The starting design was a nanobody of 114 residues that sat against a patch of β-strands and adjoining loops on its target, a putative anti-sigma regulatory factor (serine/threonine protein kinase) from Herpetosiphon. Nothing was tested at the bench: all structures and effects on binding were computed.

Target sequence: MVDIVIPARIDLLVEIASTVRRFLQTLPIIEQHPQLIYNIELAVHEICTNIITHAYEFNNAGSIAINVRFYSLTNQLEINIYDWGKPFYADQRRLPDLEHGQEGGYGLFIVEQVLDSLCYRRTATGNHWQLIKQLGATYEHC

Starting design: DVQLQESGGGLVQAGGSLRLSCAASGSTSDIFAMGWWRQAPGKEREFVARIIFESYTELADSVKGRFTISIDSAENTLALQMNRLKPEDTAVYYCFAVSYRDYWGQGTQVTVSS

Modelled complex:
């Protein structure tokens, strides 16, 4: 697994993408599914852009924490993204982000199309986004 | 589940120092962040400090330069060093830990007299 924390700044998103790519490239299963690297990077980018623009509203004083885990028994990738910004309002959680005014984000609709699961949870202190992607086959009938 | 136990609170004169501790026990392997919030009488609970992945620290603007947050990974213990205390720092201080949910301690009272 890998952990990364950055200030919530658009110019630092490349560091997240590089870290995620390097982790995925260590997984033997990814050689059979190279397109997944692009889709996973895109999903992480869109979530982090949403955090910067909506949760922090471009207040660069906040941070984004990311944990990436791979479960080899199920070939499941789990990415957890945390911030301490404003809550994501319920009427916006599952809708595409149709606003194109920032760094060219395509919204959460694209994220939901490339992942197997996207879950959002608000706690008393922060926001948690859980991204799940199946990278390969699992054992049948378990 | 995670259990959090704060200690080190008390009464101190303005300009003095206190060190708060928070011991974490239980299912602690998935904790990715720990820190402190405080609540003064009649006010909402406010963020004080956190440490993320045992290395990245953030402090509220009101305590920068006076407070330091640290973690002892061997003892699984969070510490808040509070220096140059002011009466405005008087509050109940709550340890918190984050994993798949938030966990809170019961709080420890810090009182700063003038």
């Amino acid at each position: 697994m890998v952990d990364i924390v950055i200030p919530a700044r658009i110019d630092l998103l490349v560091e997240i993408a590089s870290t995620v790519r390097r982790f995925l490239q260590t997984l033997p299963i990814i050689e059979q599914h190279p397109q997944l690297i692009y889709n996973i990077e895109l999903a992480v980018h869109e979530i982090c852009t949403n955090i910067i623009t909506h949760a922090y509203e471009f207040n660069n004083a906040g941070s984004i924490a990311i944990n990436v885990r791979f479960y080899s028994l199920t070939n499941q990738l789990e990415i957890n993204i945390y911030d301490w910004g404003k809550p994501f309002y319920a009427d916006q959680r599952r809708l595409p982000d149709l606003e194109h005014g920032q760094e060219g984000g395509y919204g959460l609709f694209i994220v939901e199309q490339v992942l197997d699961s996207l879950c959002y949870r608000r706690t008393a202190t922060g926001n948690h986004w859980q991204l799940i992607k199946q990278l390969g086959a699992t054992y049948e009938h378990c | 589940d995670v259990q959090l136990q704060e200690s080190g609170g008390g009464l101190v004169q303005a300009g003095g120092s206190l060190r708060l501790s928070c011991a974490a026990s239980g299912s602690t392997s998935d904790i990715f962040a720990m820190g402190w919030w405080r609540q003064a009488p009649g006010k909402e609970r406010e963020f004080v400090a956190r440490i993320i992945f045992e290395s990245y620290t953030e402090l509220a603007d009101s305590v920068k330069g006076r407070f330091t947050i640290s973690i002892d990974s061997a003892e699984n213990t969070l510490a808040l060093q509070m220096n140059r205390l002011k009466p405005e720092d008087t509050a109940v201080y709550y340890c918190f830990a984050v994993s798949y949910r938030d966990y809170w301690g019961q709080g420890t009272q810090v009182t700063v007299s003038s």

Residues are numbered sequentially along each chain, not by an antibody scheme. The binder's Phe32 in CDR1 and Arg50 and Ile52 in CDR2 gathered around target Trp84. Binder Phe53 lay across the strands carrying target Val5 and Ala65, with Ile52 and Tyr56 also touching that valine. In CDR3, Asp102 hydrogen-bonded to the target loop from Thr123 to Thr125, while framework residues Trp37 and Trp104 rested against Thr125. Binder Asp30 formed a salt bridge with target Arg69, and binder Glu58 a hydrogen bond with target Ser63. Each step mutated the running best, which was replaced only when a variant was predicted to improve on it.

Step 1 introduced F32G, and the modelled interaction became much weaker. The binder's Phe32 had lain against target Tyr82 and Trp84, whereas glycine made no lasting contact. Removing the ring probably left these two aromatic residues without a packing partner, and glycine may also have loosened CDR1. The starting design remained the running best.

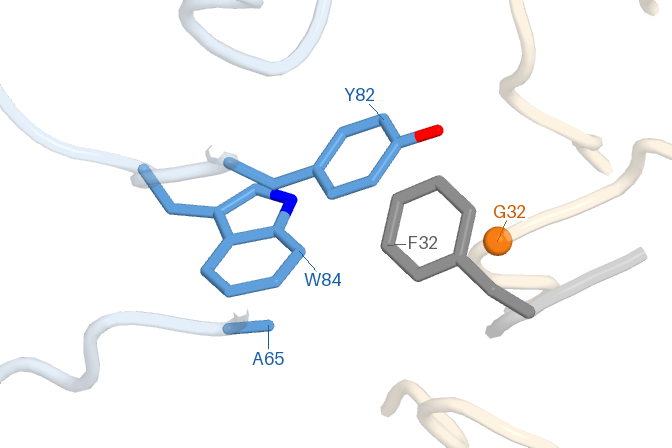
F32G is shown with the old side chain in gray, the new residue in orange, and target Ala65, Tyr82 and Trp84 in blue. Throughout, dashed lines are the polar contacts of just the one model drawn; the text follows the consensus of the predictions, so the two can differ.

Step 2 introduced F32Y, which was predicted to improve binding. Tyrosine kept the ring against target Tyr82 and Trp84. Elsewhere, binder Phe53 reached target Tyr82, the backbone of binder Ser99 hydrogen-bonded to target Arg121, and binder Asp102 settled against target Ala124. The added hydroxyl formed no hydrogen bond to the target, so the benefit may have come from a small adjustment in how the binder sat. F32Y was carried forward.

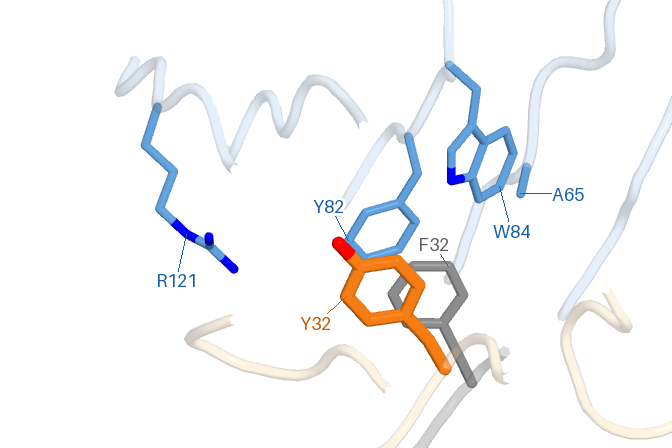
F32Y is shown beside target Ala65, Tyr82, Trp84 and Arg121.

In step 3, A33E/Y100D gave a predicted gain. Binder Ala33 had only grazed target Trp84, but the longer glutamate lay against it and hydrogen-bonded to both Trp84 and Thr125. A carboxylate suits such a spot because indole and hydroxyl groups can both donate hydrogen bonds. Binder position 100 bonded to target Arg121 through its backbone before and after the mutation. Binder Val98 gained contact with target Thr123, while binder Ile52 left Val5, Trp104 left Thr125, and Asp102 lost its hydrogen bond to Thr123. The contacts pointed to Glu33 as the likelier contributor, but the mutations were not separated. Both joined the running best.

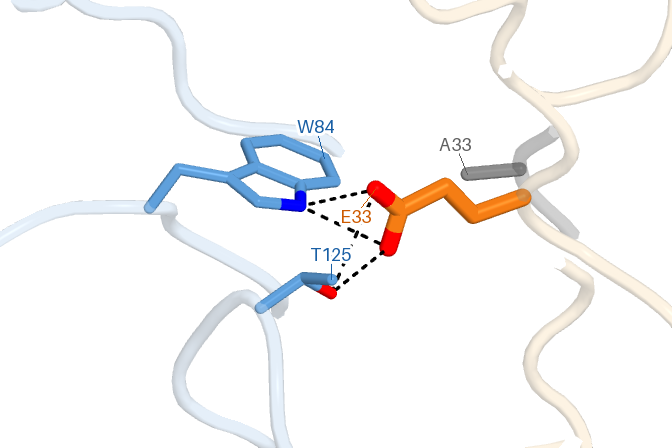
A33E is shown with target Trp84 and Thr125.

Step 4 tried R50M/V98K, a variant expected to be a much weaker binder. Met50 still touched target Trp84, and Lys98 replaced valine's packing with hydrogen bonds to target Thr123 and Thr125. Binder Ile52 also regained target Val5. However, binder Glu33 lost its bond to Thr125, and the backbones of Ser99 and Asp100 let go of target Arg121. The lysine may have made its bonds at the expense of existing ones, although removing the arginine could equally have been responsible. Neither mutation was kept.

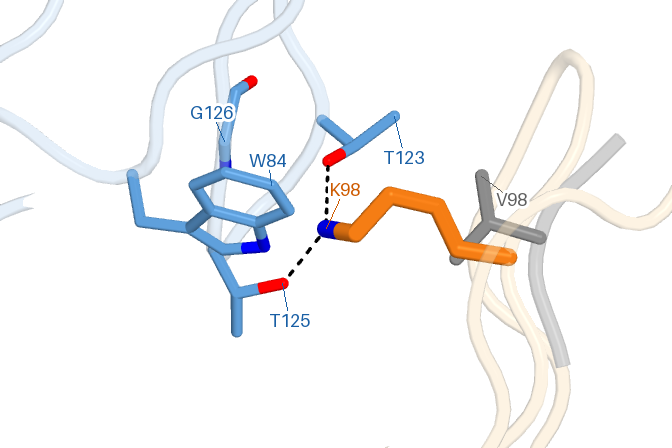
V98K is shown near target Trp84, Thr123, Thr125 and Gly126.

Step 5 made the single mutation R50D, and the predicted loss was large. The short aspartate scarcely reached target Trp84, and binder Glu58 lost its hydrogen bond to target Ser63. Arginine can lay its long chain and flat, positively charged tip against an indole ring. Aspartate offered neither, and its charge may also have repelled the binder's own Glu33 and Glu58. Arg50 stayed.

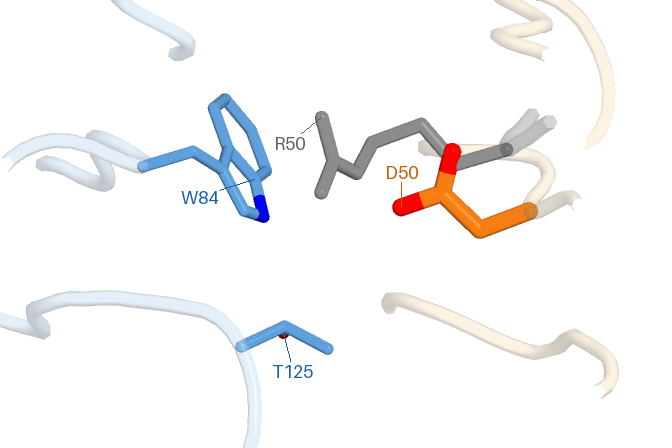
R50D is shown with target Trp84 and Thr125.

In step 6, E33N/Y56T was predicted to impair binding. Asn33 only brushed target Trp84 and Thr125, without the hydrogen bonds that glutamate had made, while Thr56 maintained the contact with target Val5. The binder contacts lost in step 3 returned, but Val98 drew away from target Thr123 and Asp102 stopped packing against target Ala124. Poorer contact with Trp84 was a plausible cause, though the loss of the ring at position 56 could have contributed. The running best was unchanged.

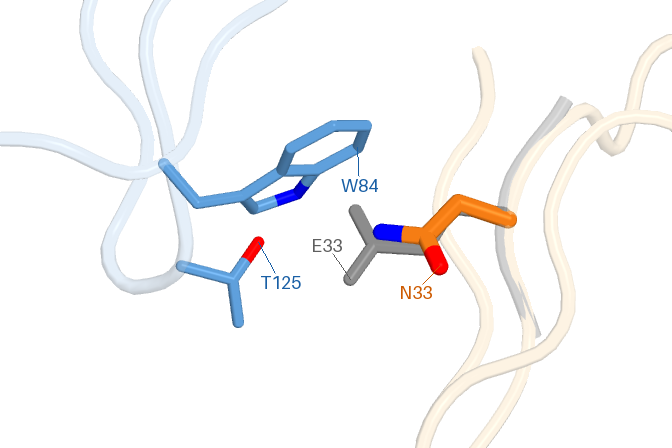
E33N is shown beside target Trp84 and Thr125.

With Y32D/F96Q in step 7, the modelled interaction got far weaker. Asp32 still touched target Tyr82, added a hydrogen bond to it, and formed a salt bridge with target Arg69. Binder Phe96 had rested on target Thr125, whereas glutamine hardly met that loop. The new polar bonds may not have repaid the removal of two aromatic rings, since polar groups must give up their bonds to water on entering an interface. The pair was discarded.

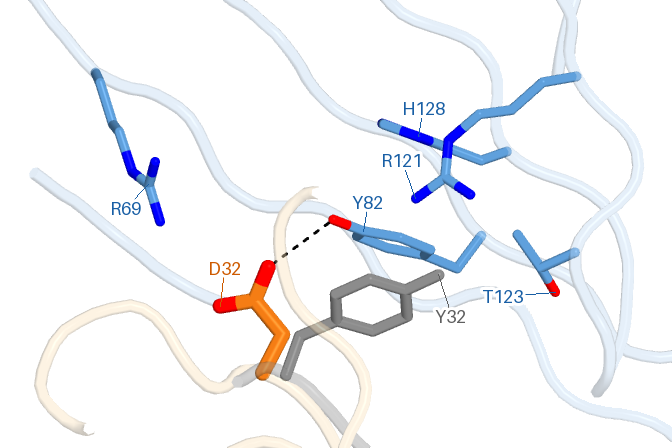
Y32D is shown among target Arg69, Tyr82, Arg121, Thr123 and His128.

Step 8 combined E33V/V98G and left predicted binding about the same. Val33 lay against target Trp84 without glutamate's hydrogen bonds, and Gly98 gave up the contact with target Thr123. Binder Ile52 regained target Val5, and Asp102 traded its packing on target Ala124 for hydrogen bonds to Thr123 and the backbone of Thr125. Taken with the alanine and asparagine variants, this suggested that contact with Trp84 might matter more at position 33 than hydrogen bonding, although the two mutations could also have offset each other. Neither was adopted at this step.

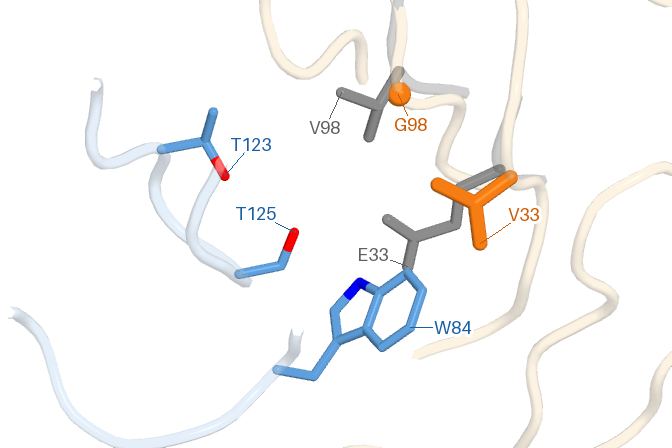
E33V/V98G is shown with target Trp84, Thr123 and Thr125.

Step 9, R50K/D102S, brought a large predicted loss. Lys50 remained against target Trp84, but binder Glu58 again lost its bond to target Ser63. Ser102 preserved the contact with target Ala124 and the hydrogen bond to its backbone, yet no longer reached Thr123. A positive charge at position 50 was therefore not enough in this pairing. Arginine's broader hydrogen-bonding group, the carboxylate of Asp102, or both may have been missed, and both residues were retained.

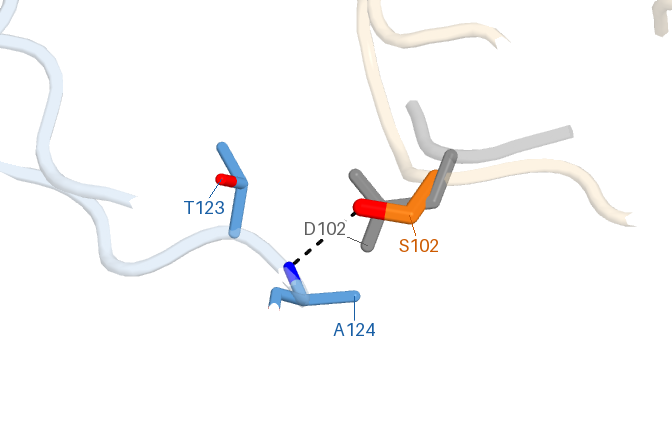
D102S is shown next to target Thr123 and Ala124.

In step 10, F53R/D102Q was predicted to impair binding severely. The variant could not be placed reliably on the target, so its contacts were unknown. In the running best, Phe53 covered target Asp3, Val5, Ala65, Ile66, Asn67 and Tyr82, and Asp102 fitted against the loop at Thr123 and Ala124. A flexible, charged arginine was probably a poor substitute for a ring on that partly nonpolar surface, but its effect could not be separated from the glutamine's. Neither was carried forward.

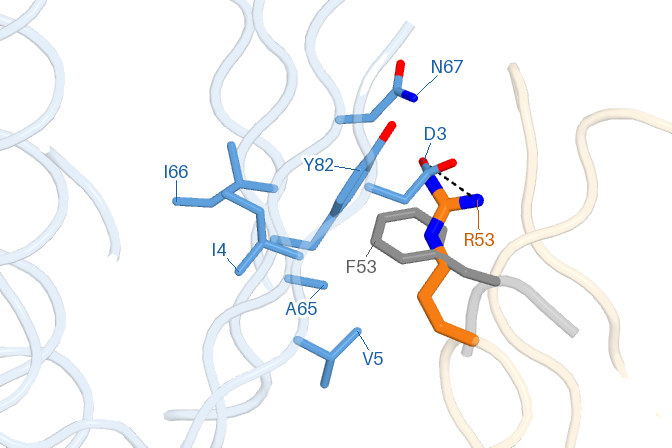
F53R is shown with target Asp3, Ile4, Val5, Ala65, Ile66, Asn67 and Tyr82.

Step 11 made F53V alone, and this variant was expected to be a much weaker binder. Again no dependable bound arrangement emerged. Valine is hydrophobic, but it is short and branches close to the backbone. Position 53 thus appeared to need the reach and flat face of a ring to span neighboring target strands. Phe53 was kept.

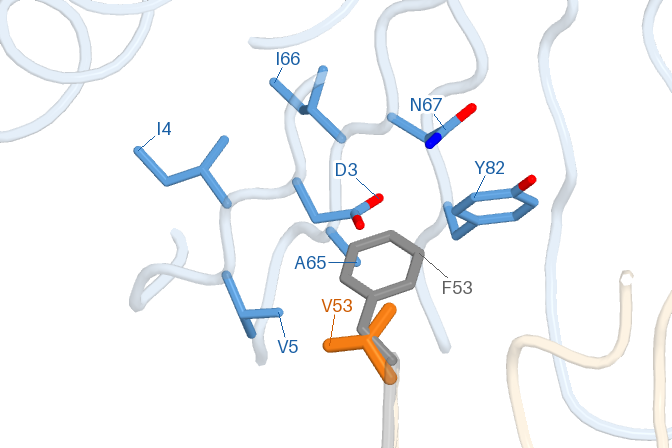
F53V is shown with target residues including Asp3, Val5, Ala65 and Tyr82.

Step 12 introduced R50T/E58Y, which greatly weakened the modelled interaction. Thr50 made only glancing contact with target Trp84, and Tyr58 found no stable partner in place of target Ser63. Binder Glu33 also came away from Trp84, and Trp37 from target Thr125. New contacts from binder Tyr32 to target His128 and from binder Phe47 to Thr125 did not compensate. The cluster around Trp84 seemed to have loosened, and the pair was dropped.

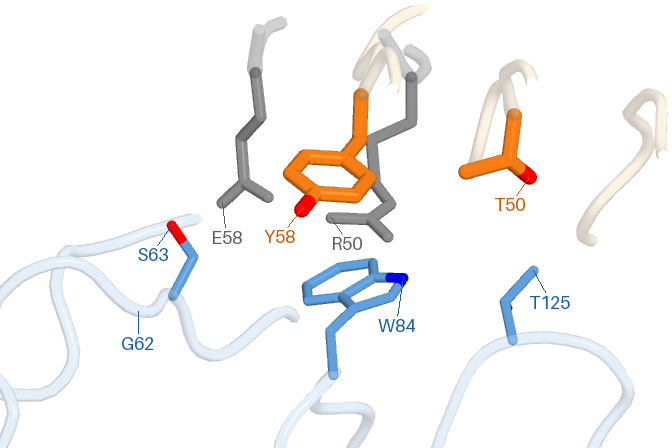
R50T/E58Y is shown with target Gly62, Ser63, Trp84 and Thr125.

For Y56W/D102K in step 13, the predicted loss was large. No trustworthy placement of the binder was found, leaving only the former contacts as a guide. Tryptophan added bulk where Tyr56 had met target Val5, and lysine put a long, positive side chain where Asp102 had hydrogen-bonded to the backbone of target Ala124. Either could have disturbed the fit, and the running best stood.

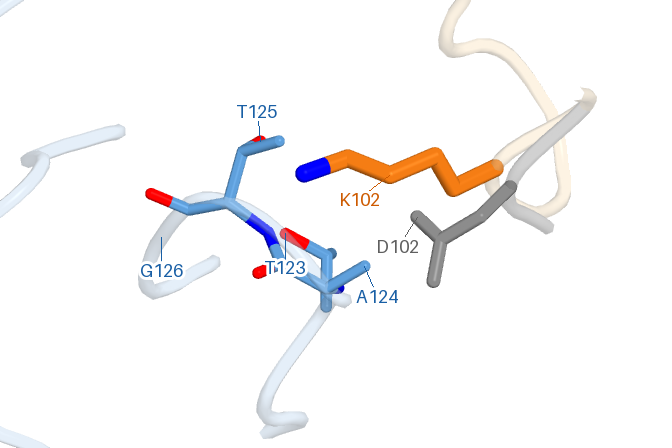
D102K is shown on the earlier design's pose, beside target Thr123, Ala124, Thr125 and Gly126.

Step 14 tried E58P/F96W, yielding what was expected to be a far weaker binder. Trp96 touched target Ala124 as well as Thr125, while Pro58 lost the hydrogen bond to target Ser63. Binder Tyr56 took over as the partner of Ser63, and Tyr32 bonded to target Arg121 as the backbone of Asp100 released it. These exchanges did not explain so large a loss. Proline may have distorted its strand, or tryptophan crowded its neighbors. Both mutations were set aside.

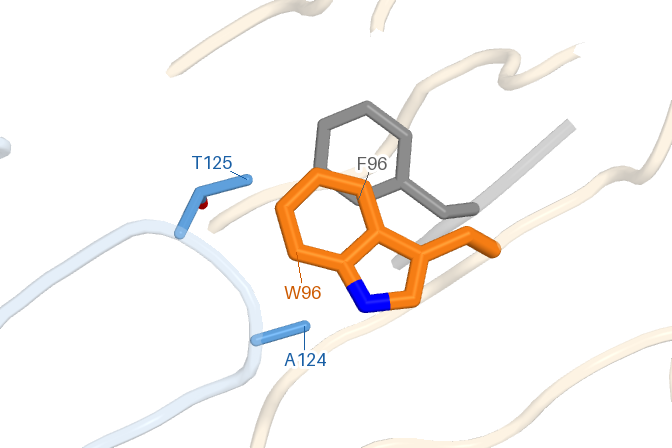
F96W is shown with target Ala124 and Thr125.

In step 15, I52A/V98T was predicted to impair binding greatly. Both new side chains kept their partners, Ala52 touching target Trp84 and Thr98 touching target Thr123. The neighboring binder Phe53, however, lost target Asp3, Ile66 and Asn67, while Tyr56 gained contact with target Ser63 and Trp84. One reading was that the bulk of Ile52 had helped hold Phe53 across the strands, though a cost from Thr98 could not be excluded. The variant was not kept.

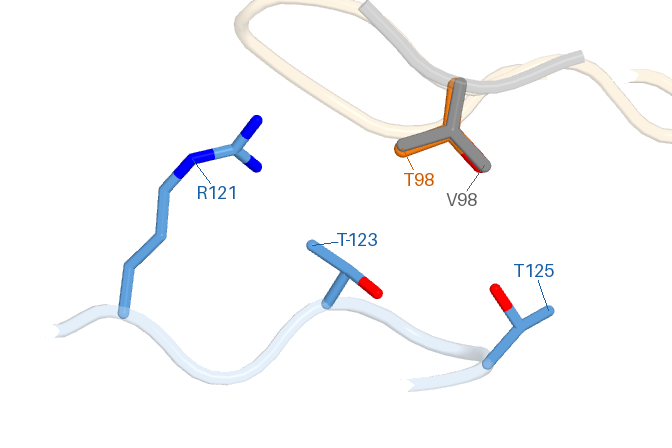
V98T is shown near target Arg121, Thr123 and Thr125.

Step 16 introduced E54R/V98G, and the modelled interaction got stronger. Binder position 54 had no persistent contact with the target as either glutamate or arginine, and Gly98 gave up valine's contact with target Thr123. The contacts therefore did not account for the gain. Longer-range electrostatics or a more flexible CDR3 might have helped, but neither mutation was examined alone. Both were carried forward.

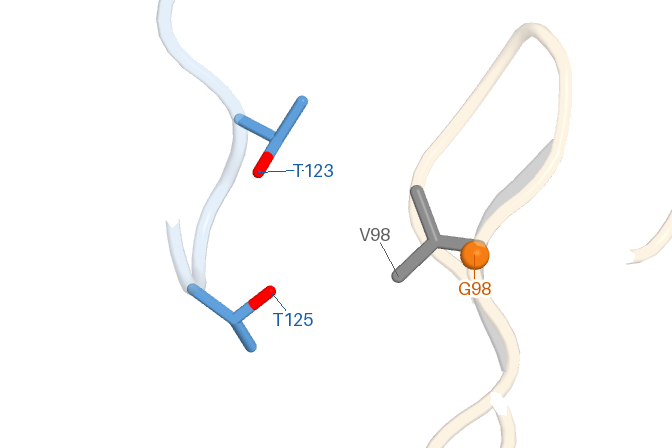
V98G is shown with target Thr123 and Thr125.

The best design overall thus carried F32Y/A33E/E54R/V98G/Y100D. It was expected to be a much stronger binder than the starting nanobody, and its interface was modelled with confidence.

Final design: DVQLQESGGGLVQAGGSLRLSCAASGSTSDIYEMGWWRQAPGKEREFVARIIFRSYTELADSVKGRFTISIDSAENTLALQMNRLKPEDTAVYYCFAGSDRDYWGQGTQVTVSS

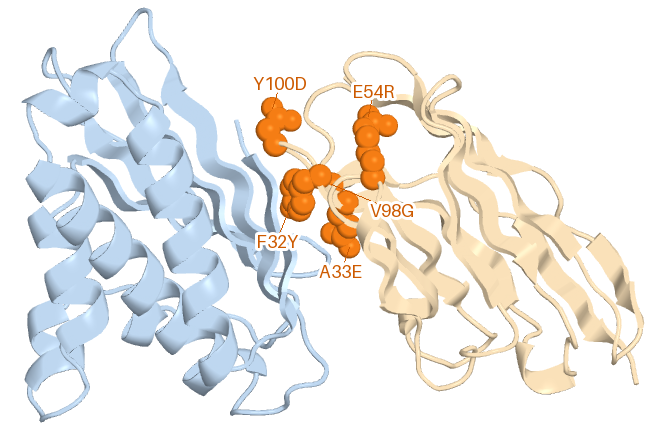
The whole final complex is shown with the target in pale blue, the binder in pale orange, and the side chains that differ from the start as orange spheres.

Against this target, the predictions favored a binder with aromatic rings at two positions: phenylalanine at 53, spread over the strands around target Val5 and Ala65, and tyrosine at 32, against target Tyr82. Around target Trp84 they favored arginine at binder position 50 and, on the evidence of paired mutations, isoleucine at 52 and a side chain at 33 that packed against the indole, such as glutamate or perhaps valine. The best design met the target loop from Thr123 to Thr125 with Asp102, Phe96 and the framework tryptophans, and it kept Asp30 and Glu58 as polar partners for target Arg69 and Ser63. Binder positions 54 and 100 accepted changes of charge, and 98 needed no side chain.

The clearest things to avoid were removing the ring at binder position 32 or 53 and placing aspartate at 50, each of which alone caused a large predicted loss. Every paired mutation that replaced Arg50, Ile52, Tyr56, Glu58, Phe96 or Asp102 was also disfavored, even when new hydrogen bonds appeared.